# Reworking a minibinder against DDB1- and CUL4-associated factor 13

The binder covered a patch of β-strands and adjoining loops, where hydrophobic side chains lay among acidic and basic ones. The target was an animal protein, possibly a single domain, identified as DDB1- and CUL4-associated factor 13 by orthology to the human protein.

Target sequence: MKLRPNAISWNPMEAFSFTCANEDYNLYTFDIRNLSDPRRVYMGHTNAVMDIDYSPTGTEFVSGSYDRSVRIFPVEAYRSRFGSV

Starting binder, 94 residues: DRESRSEIVLDVDLGDLRLRIFLTIHRHDGDYTHIDPDPRDLNGDAPDDEPDRAFLKIIKAFLRELARERDGDDDEAAIVERALRRTVEALRAS

A model of the two together, with the target as the first chain:
Amino acid sequence: MKLRPNAISWNPMEAFSFTCANEDYNLYTFDIRNLSDPRRVYMGHTNAVMDIDYSPTGTEFVSGSYDRSVRIFPVEAYRSRFGSV
Amino acid sequence: DRESRSEIVLDVDLGDLRLRIFLTIHRHDGDYTHIDPDPRDLNGDAPDDEPDRAFLKIIKAFLRELARERDGDDDEAAIVERALRRTVEALRAS
Repeated sequence: MKLRPNAISWNPMEAFSFTCANEDYNLYTFDIRNLSDPRRVYMGHTNAVMDIDYSPTGTEFVSGSYDRSVRIFPVEAYRSRFGSV
Repeated sequence: DRESRSEIVLDVDLGDLRLRIFLTIHRHDGDYTHIDPDPRDLNGDAPDDEPDRAFLKIIKAFLRELARERDGDDDEAAIVERALRRTVEALRAS
């Protein structure tokens, strides 16, 4: 998998976990202890994702994209796609 | 229903940048929330290049303020409006 992250944000409640905002229109959550596969994939943006920030509780994050939209994703989103999780 | 839609309008004045921002908020319970900002001039007319540049300037600060707005009782429109107002305040102070 090729990553072209524009931004990353660390989960404030899980020190080993971070999420990437990527040029491929998706966001990916990784565990730094196993970088071979993402734990979760968040889809929905229709252009490169430019920025990401986690809520202080680590239960949500927000993303901004060149598709001119903002999304709030629950970390445990009902319809998000899962890679290796 | 698990879906809802809200709209807010907010005038933003950063001195050299004056916008009327229309925000449409689509909430999908148990899933994501989608926010569509539509920046306009103060007459509500379609913008030239300036409103798009303004939005790009504020997006990062807006994301930070939005991420910090956790309130179990407030609806999404109130949360989004507060985040945008705080963004304007933060940018004016810088």

The binder's third strand paired with the target's strand around V70 and I72, while its first helix lay across the neighbouring strands. All structures and effects on binding here are a model's predictions, plausible but never measured. Each round changed the best design so far and was compared with it. Below, residues belong to the binder unless marked as the target's.

## Round 1

D52->S/L56->I altered two helix residues: D52 formed a salt bridge with target R68, and L56 rested on target M50. Predicted binding was reduced, so the starting design stayed. I56 still reached the methionine, but S52 had no steady partner, making the lost bridge the likelier cause.

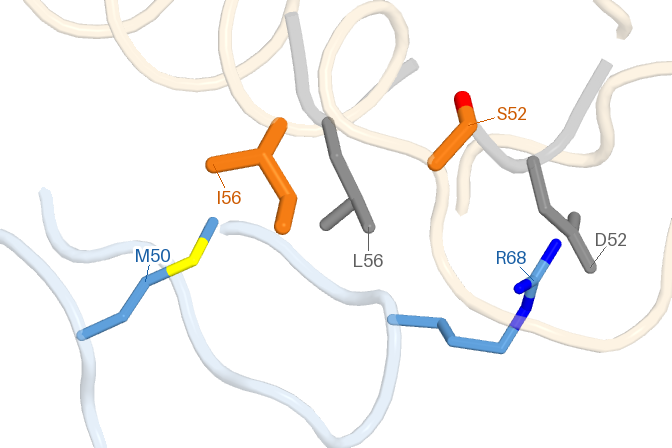
D52->S/L56->I near target M50 and R68, with old side chains gray, new ones orange and target residues blue. These views use one predicted model apiece and draw its polar contacts as dashes; a bond that most other predictions lack is treated as absent in the text.

## Round 2

In K60->Y/A67->N/E76->I, the lysine had paired with target D51, the alanine had touched target D53, and the glutamate had grazed target I72. Predicted affinity fell sharply, and the changes were dropped.

Y60 packed against target M50 and D51, N67 hydrogen-bonded to target D53 and Y54, and I76 remained peripheral. The new contacts may not have repaid the loss of two salt bridges, K60's and that between D31 and target R79.

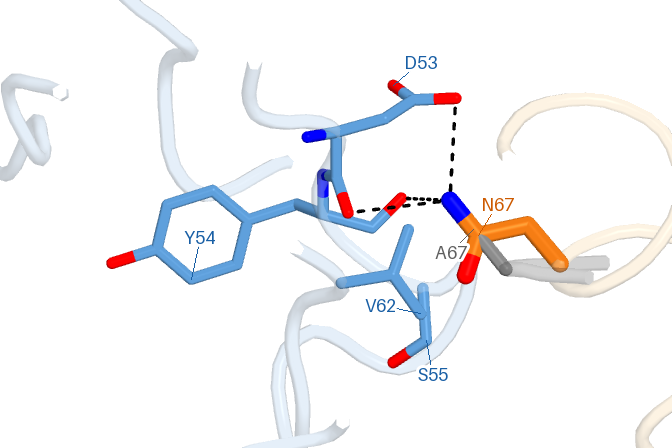
A67->N beside target D53, Y54 and V62.

## Round 3

Y32->L/D36->N changed the pairing strand, where Y32 lay against target R71 and F73 and D36 brushed target S69. Predicted binding was greatly reduced, and neither change was kept.

L32 shifted to target I72, and N36 hydrogen-bonded to the backbone of target R68. G30 and D31 lost their bonds to target Y78 and R79, suggesting that this end of the strand had loosened.

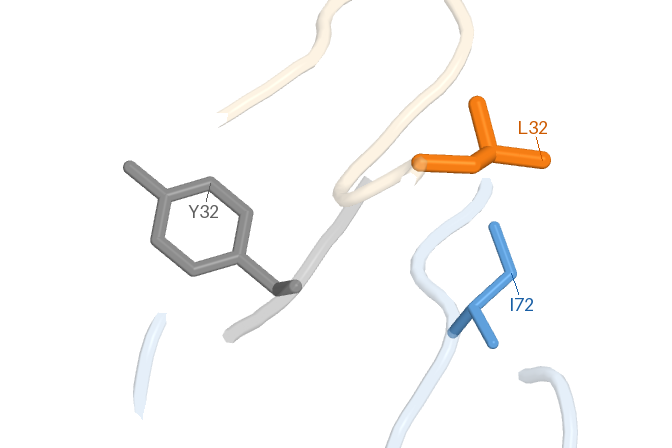
Y32->L near target I72, with the old binder laid onto the new pose.

## Round 4

H34->E replaced a histidine that touched and hydrogen-bonded to target R71. Predicted affinity rose, making this the best design so far.

E34 formed a salt bridge with that arginine and touched target S69, while I59 gained contact with target V70. A full negative charge probably suited the arginine better than a mostly neutral histidine did.

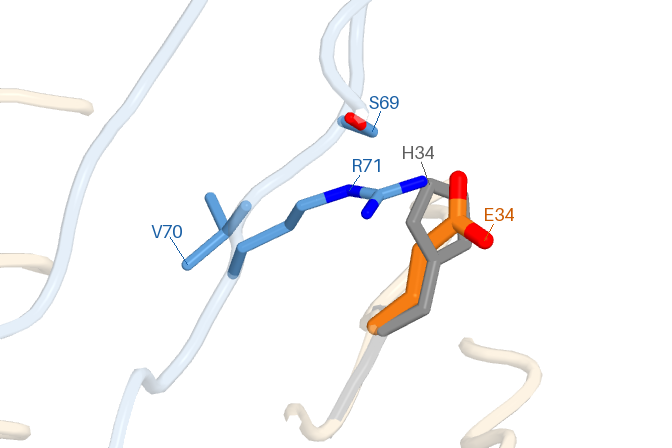
H34->E alongside target S69, V70 and R71.

## Round 5

Next came P37->V/D52->W/K60->E. P37 had skimmed target R68 and S69, while D52 and K60 held salt bridges to target R68 and D51, respectively. Predicted binding improved, and all three changes were carried forward.

V37 made a backbone hydrogen bond with target R68, plausibly because valine has the amide hydrogen that proline lacks. W52 packed on the same arginine. These gains may have outweighed a few lost packing contacts and the placement of E60 near the like-charged target D51, though no change was tested alone.

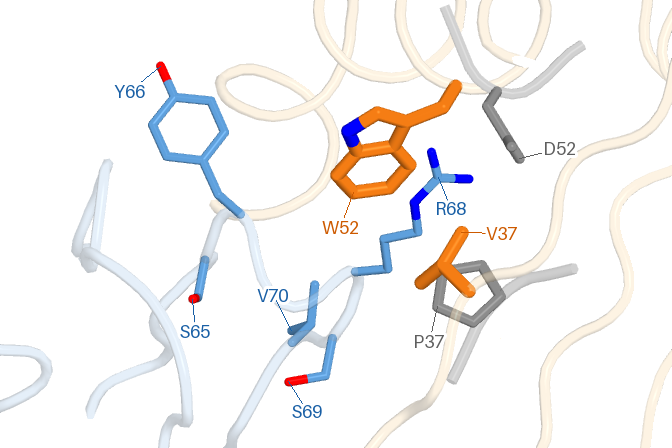
P37->V and D52->W around target Y66, R68 and S69.

## Round 6

E60->D shortened the acidic side chain next to target D51. Predicted binding was essentially unchanged, so E60 stayed. Aspartate also sat close to the target's negative charge, presumably preserving the repulsion.

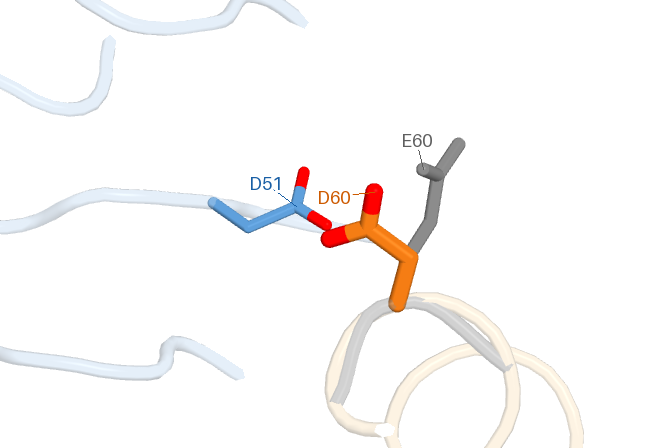
E60->D next to target D51.

## Round 7

Y32->R/T33->V/L56->D involved the tyrosine on target R71 and F73, a threonine paired through its backbone with target I72, and the leucine on target M50. Predicted affinity fell steeply, and the set was discarded.

R32 found no stable contact, V33 kept its packing but lost the backbone bond, and both D56 and I59 parted from target M50. Putting charges where uncharged side chains had packed probably contributed.

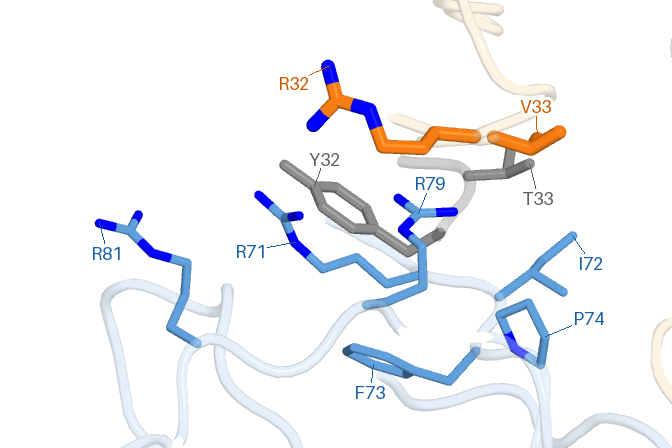
Y32->R and T33->V near target R71, I72 and F73.

## Round 8

L56->V trimmed the leucine resting on target M50. This left predicted binding about the same, and leucine was retained. Valine still touched the methionine, suggesting that a smaller hydrophobic residue sufficed.

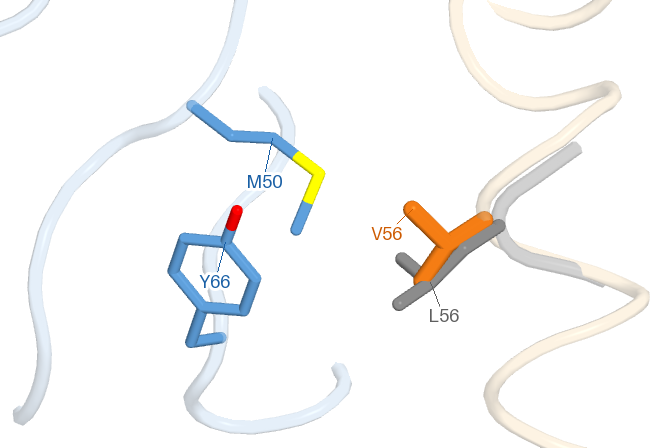
L56->V beside target M50 and Y66.

## Round 9

Before G30->R/L66->H/E76->Q, G30 lightly touched target A77 and Y78, L66 sat on target V62 and I72, and E76 only brushed the latter. Predicted binding was strongly reduced, and the changes were set aside.

The model could not place this binder reliably. A polar histidine on a hydrophobic patch was one plausible cause among the three changes.

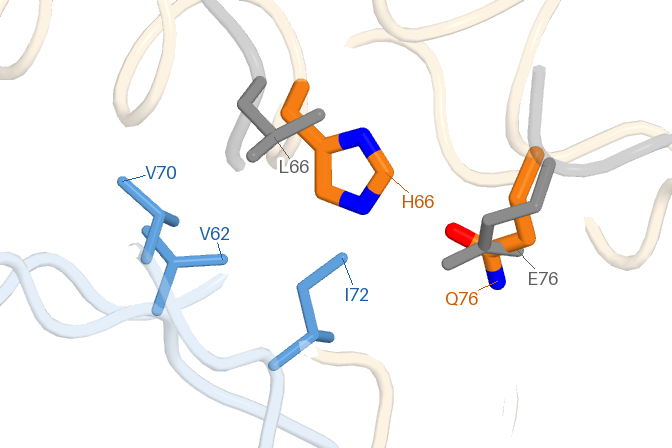
L66->H and E76->Q near target V62, V70 and I72.

## Round 10

E60->D/L63->Y/L66->M combined the shorter acid beside target D51 with changes to two leucines. L63 contacted target D51, V62, S63, G64 and V70, and L66 contacted target V62 and I72. Predicted affinity fell a long way, so none was kept.

No trustworthy pose emerged. Since E60->D alone had been neutral, suspicion fell on the leucine replacements, with tyrosine perhaps too bulky for its site.

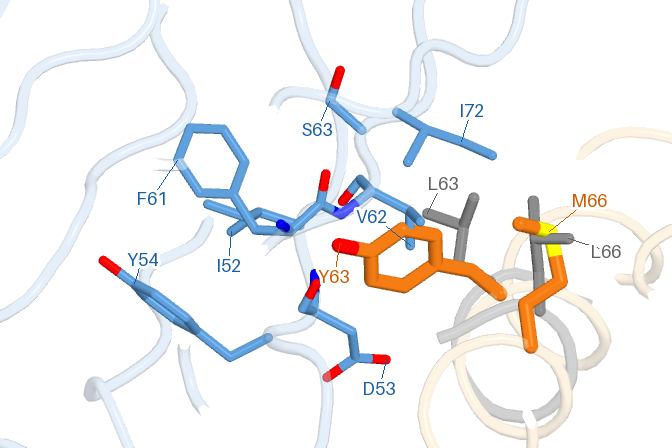
L63->Y and L66->M, laid onto the earlier pose near target D53, V62 and I72.

## Round 11

V37->K replaced the valine whose backbone bonded to target R68. Predicted binding was sharply reduced, and valine stayed. The binder's position became uncertain. Lysine could in principle make the same backbone bond, so repulsion from the arginine was a possible explanation.

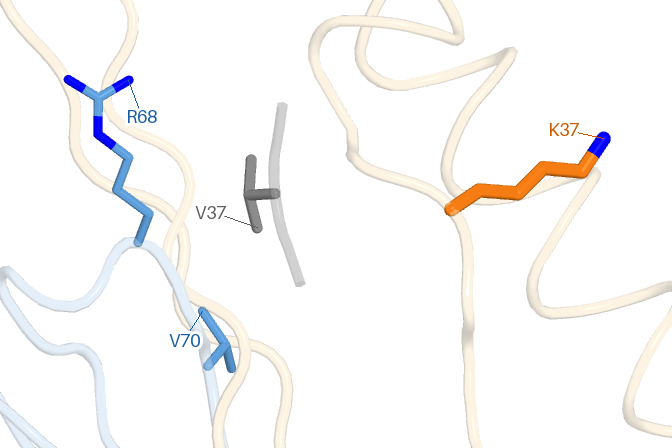
V37->K, laid onto the earlier pose beside target R68 and V70.

## Round 12

Y32->R/D75->S changed the tyrosine against target R71 and F73, along with a loop aspartate that had no steady target contact. Predicted affinity fell heavily, and the pair was dropped. There was no dependable pose to inspect, but exchanging the ring for a positive charge beside target R71 seemed the likelier problem.

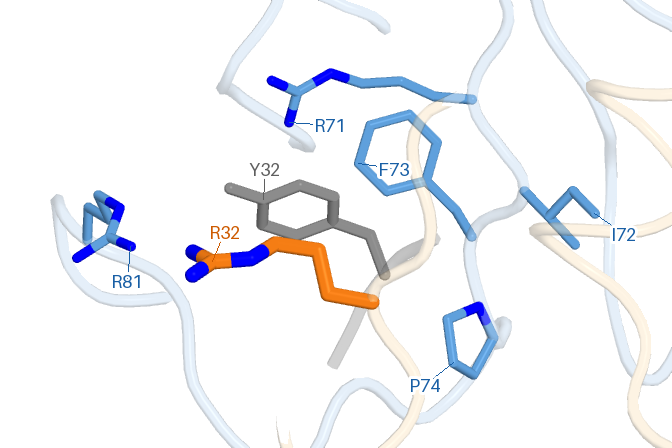
Y32->R, laid onto the earlier pose near target R71 and F73.

## Round 13

G30->A/I35->M/L63->M altered the glycine near target Y78, the isoleucine that packed and backbone-paired with target V70, and the leucine over target V62 to G64. Predicted binding was much reduced, and the design was not adopted. Its placement was unreliable. Flexible methionines may have fitted less well than branched side chains, but the cause remained unresolved.

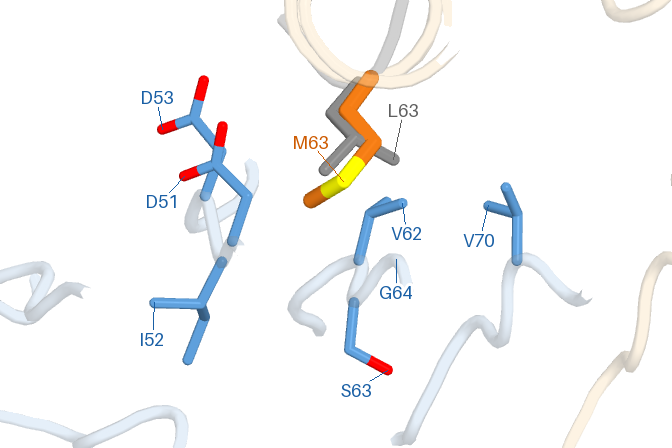
L63->M among target D51, V62, G64 and V70.

## Round 14

Y32->L, this time alone, removed the ring lying against target R71 and F73. Predicted affinity fell markedly, and tyrosine was retained.

This single change left the model unsure where the binder sat. Together with the arginine variants, it suggested that the site needed tyrosine's flat aromatic ring, and that hydrophobicity alone was insufficient.

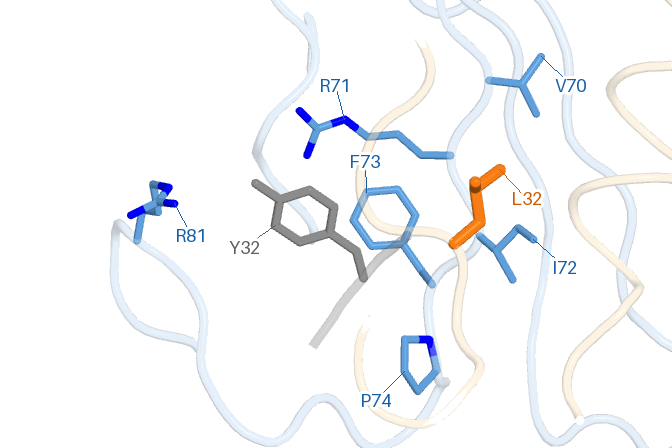
Y32->L, laid onto the earlier pose near target R71 and F73.

## Round 15

In T33->V/F62->M, the threonine had paired with target I72 and the phenylalanine had covered target V70. Predicted binding was severely reduced, so both original residues stayed. No convincing pose resulted, and the earlier contacts did not reveal why two fairly conservative changes cost so much.

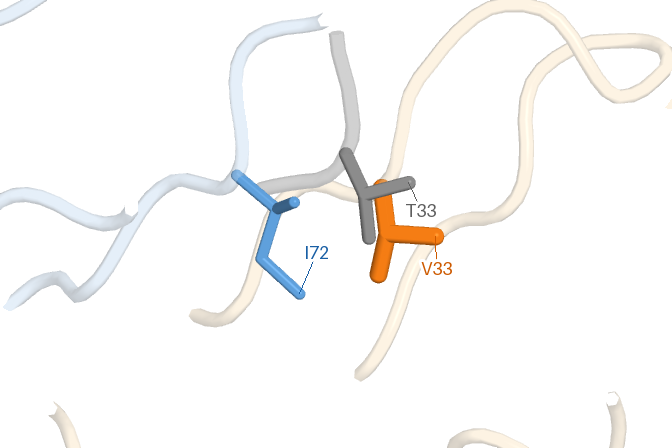
T33->V beside target I72.

## Round 16

G30->F/R70->Q changed the glycine near target Y78 and a helix arginine that touched target S55 and formed a salt bridge with target E60. Predicted affinity fell substantially, and both changes were discarded.

F30 made a backbone bond to target Y78, but Q70 held no lasting contact. L56 and I59 also left target M50, and L63 left target G64, hinting that the salt bridge had helped seat the helix.

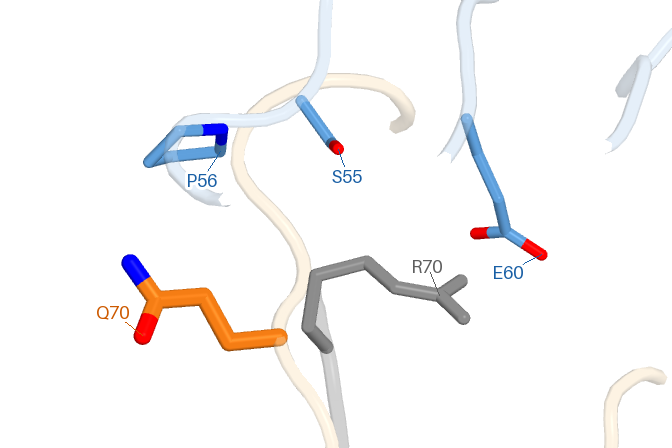
R70->Q near target S55, P56 and E60.

## Round 17

E60->R/L63->V replaced the acid beside target D51 and the leucine spanning target D51, V62 to G64, and V70. Predicted binding improved, and both changes were kept.

R60 formed a salt bridge with target D51, and V63 settled against target D51, I52 and V62. W52 also reached target Y66, and I59 regained target V70. Turning repulsion into attraction probably helped, as a smaller residue at 63 may have, but their effects were not separated.

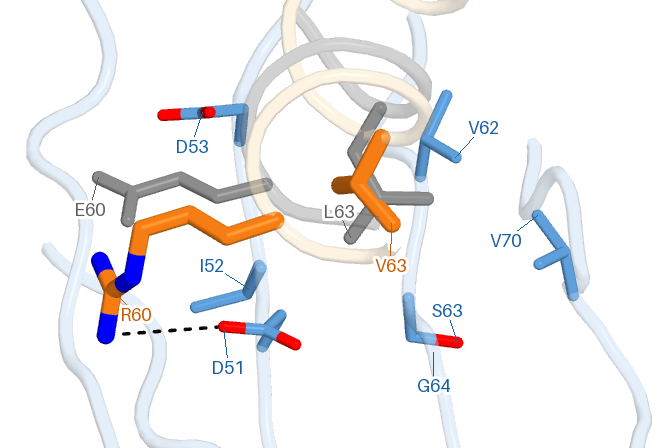
E60->R and L63->V near target D51, I52 and V62.

## The resulting design

Round 17 gave the best design overall, carrying H34->E/P37->V/D52->W/K60->R/L63->V relative to the start. Its predicted binding was greatly improved over the starting design's, and its interface was modelled with confidence.

Final binder: DRESRSEIVLDVDLGDLRLRIFLTIHRHDGDYTEIDVDPRDLNGDAPDDEPWRAFLKIIRAFVRELARERDGDDDEAAIVERALRRTVEALRAS

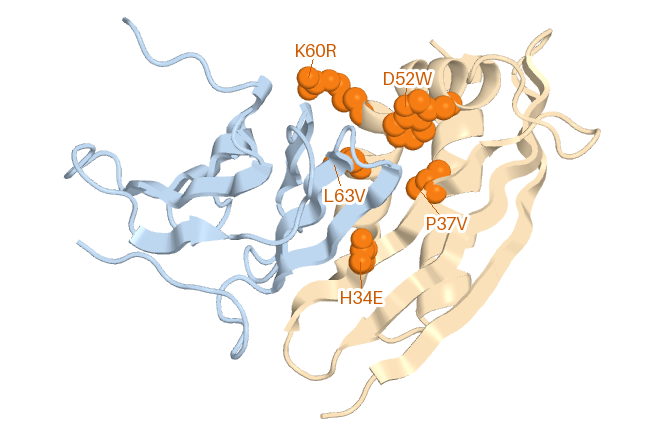
The final complex, with the target pale blue, the binder pale orange and side chains that differ from the start shown as orange spheres.

## What the predictions favored

Along the binder's strand, the predictions favored backbone pairing from T33, I35 and V37 to target I72, V70 and R68. Tyrosine at 32 and glutamate at 34 had the clearest support, both engaging target R71.

On the helix, they favored hydrophobic residues at 56, 59, 62, 63 and 66, covering target M50, V62, V70 and I72, with leucine or valine serving at 56. Arginines at 60 and 70 complemented target D51 and E60, and tryptophan at 52 lay against target Y66 and R68, though these were never tested singly.

The clearest changes to avoid were leucine at 32 and lysine at 37. Evidence from combined changes also argued against arginine at 32, tyrosine or methionine at 63, charged or polar residues at 56 and 66, and giving up T33 or the salt bridge from R70.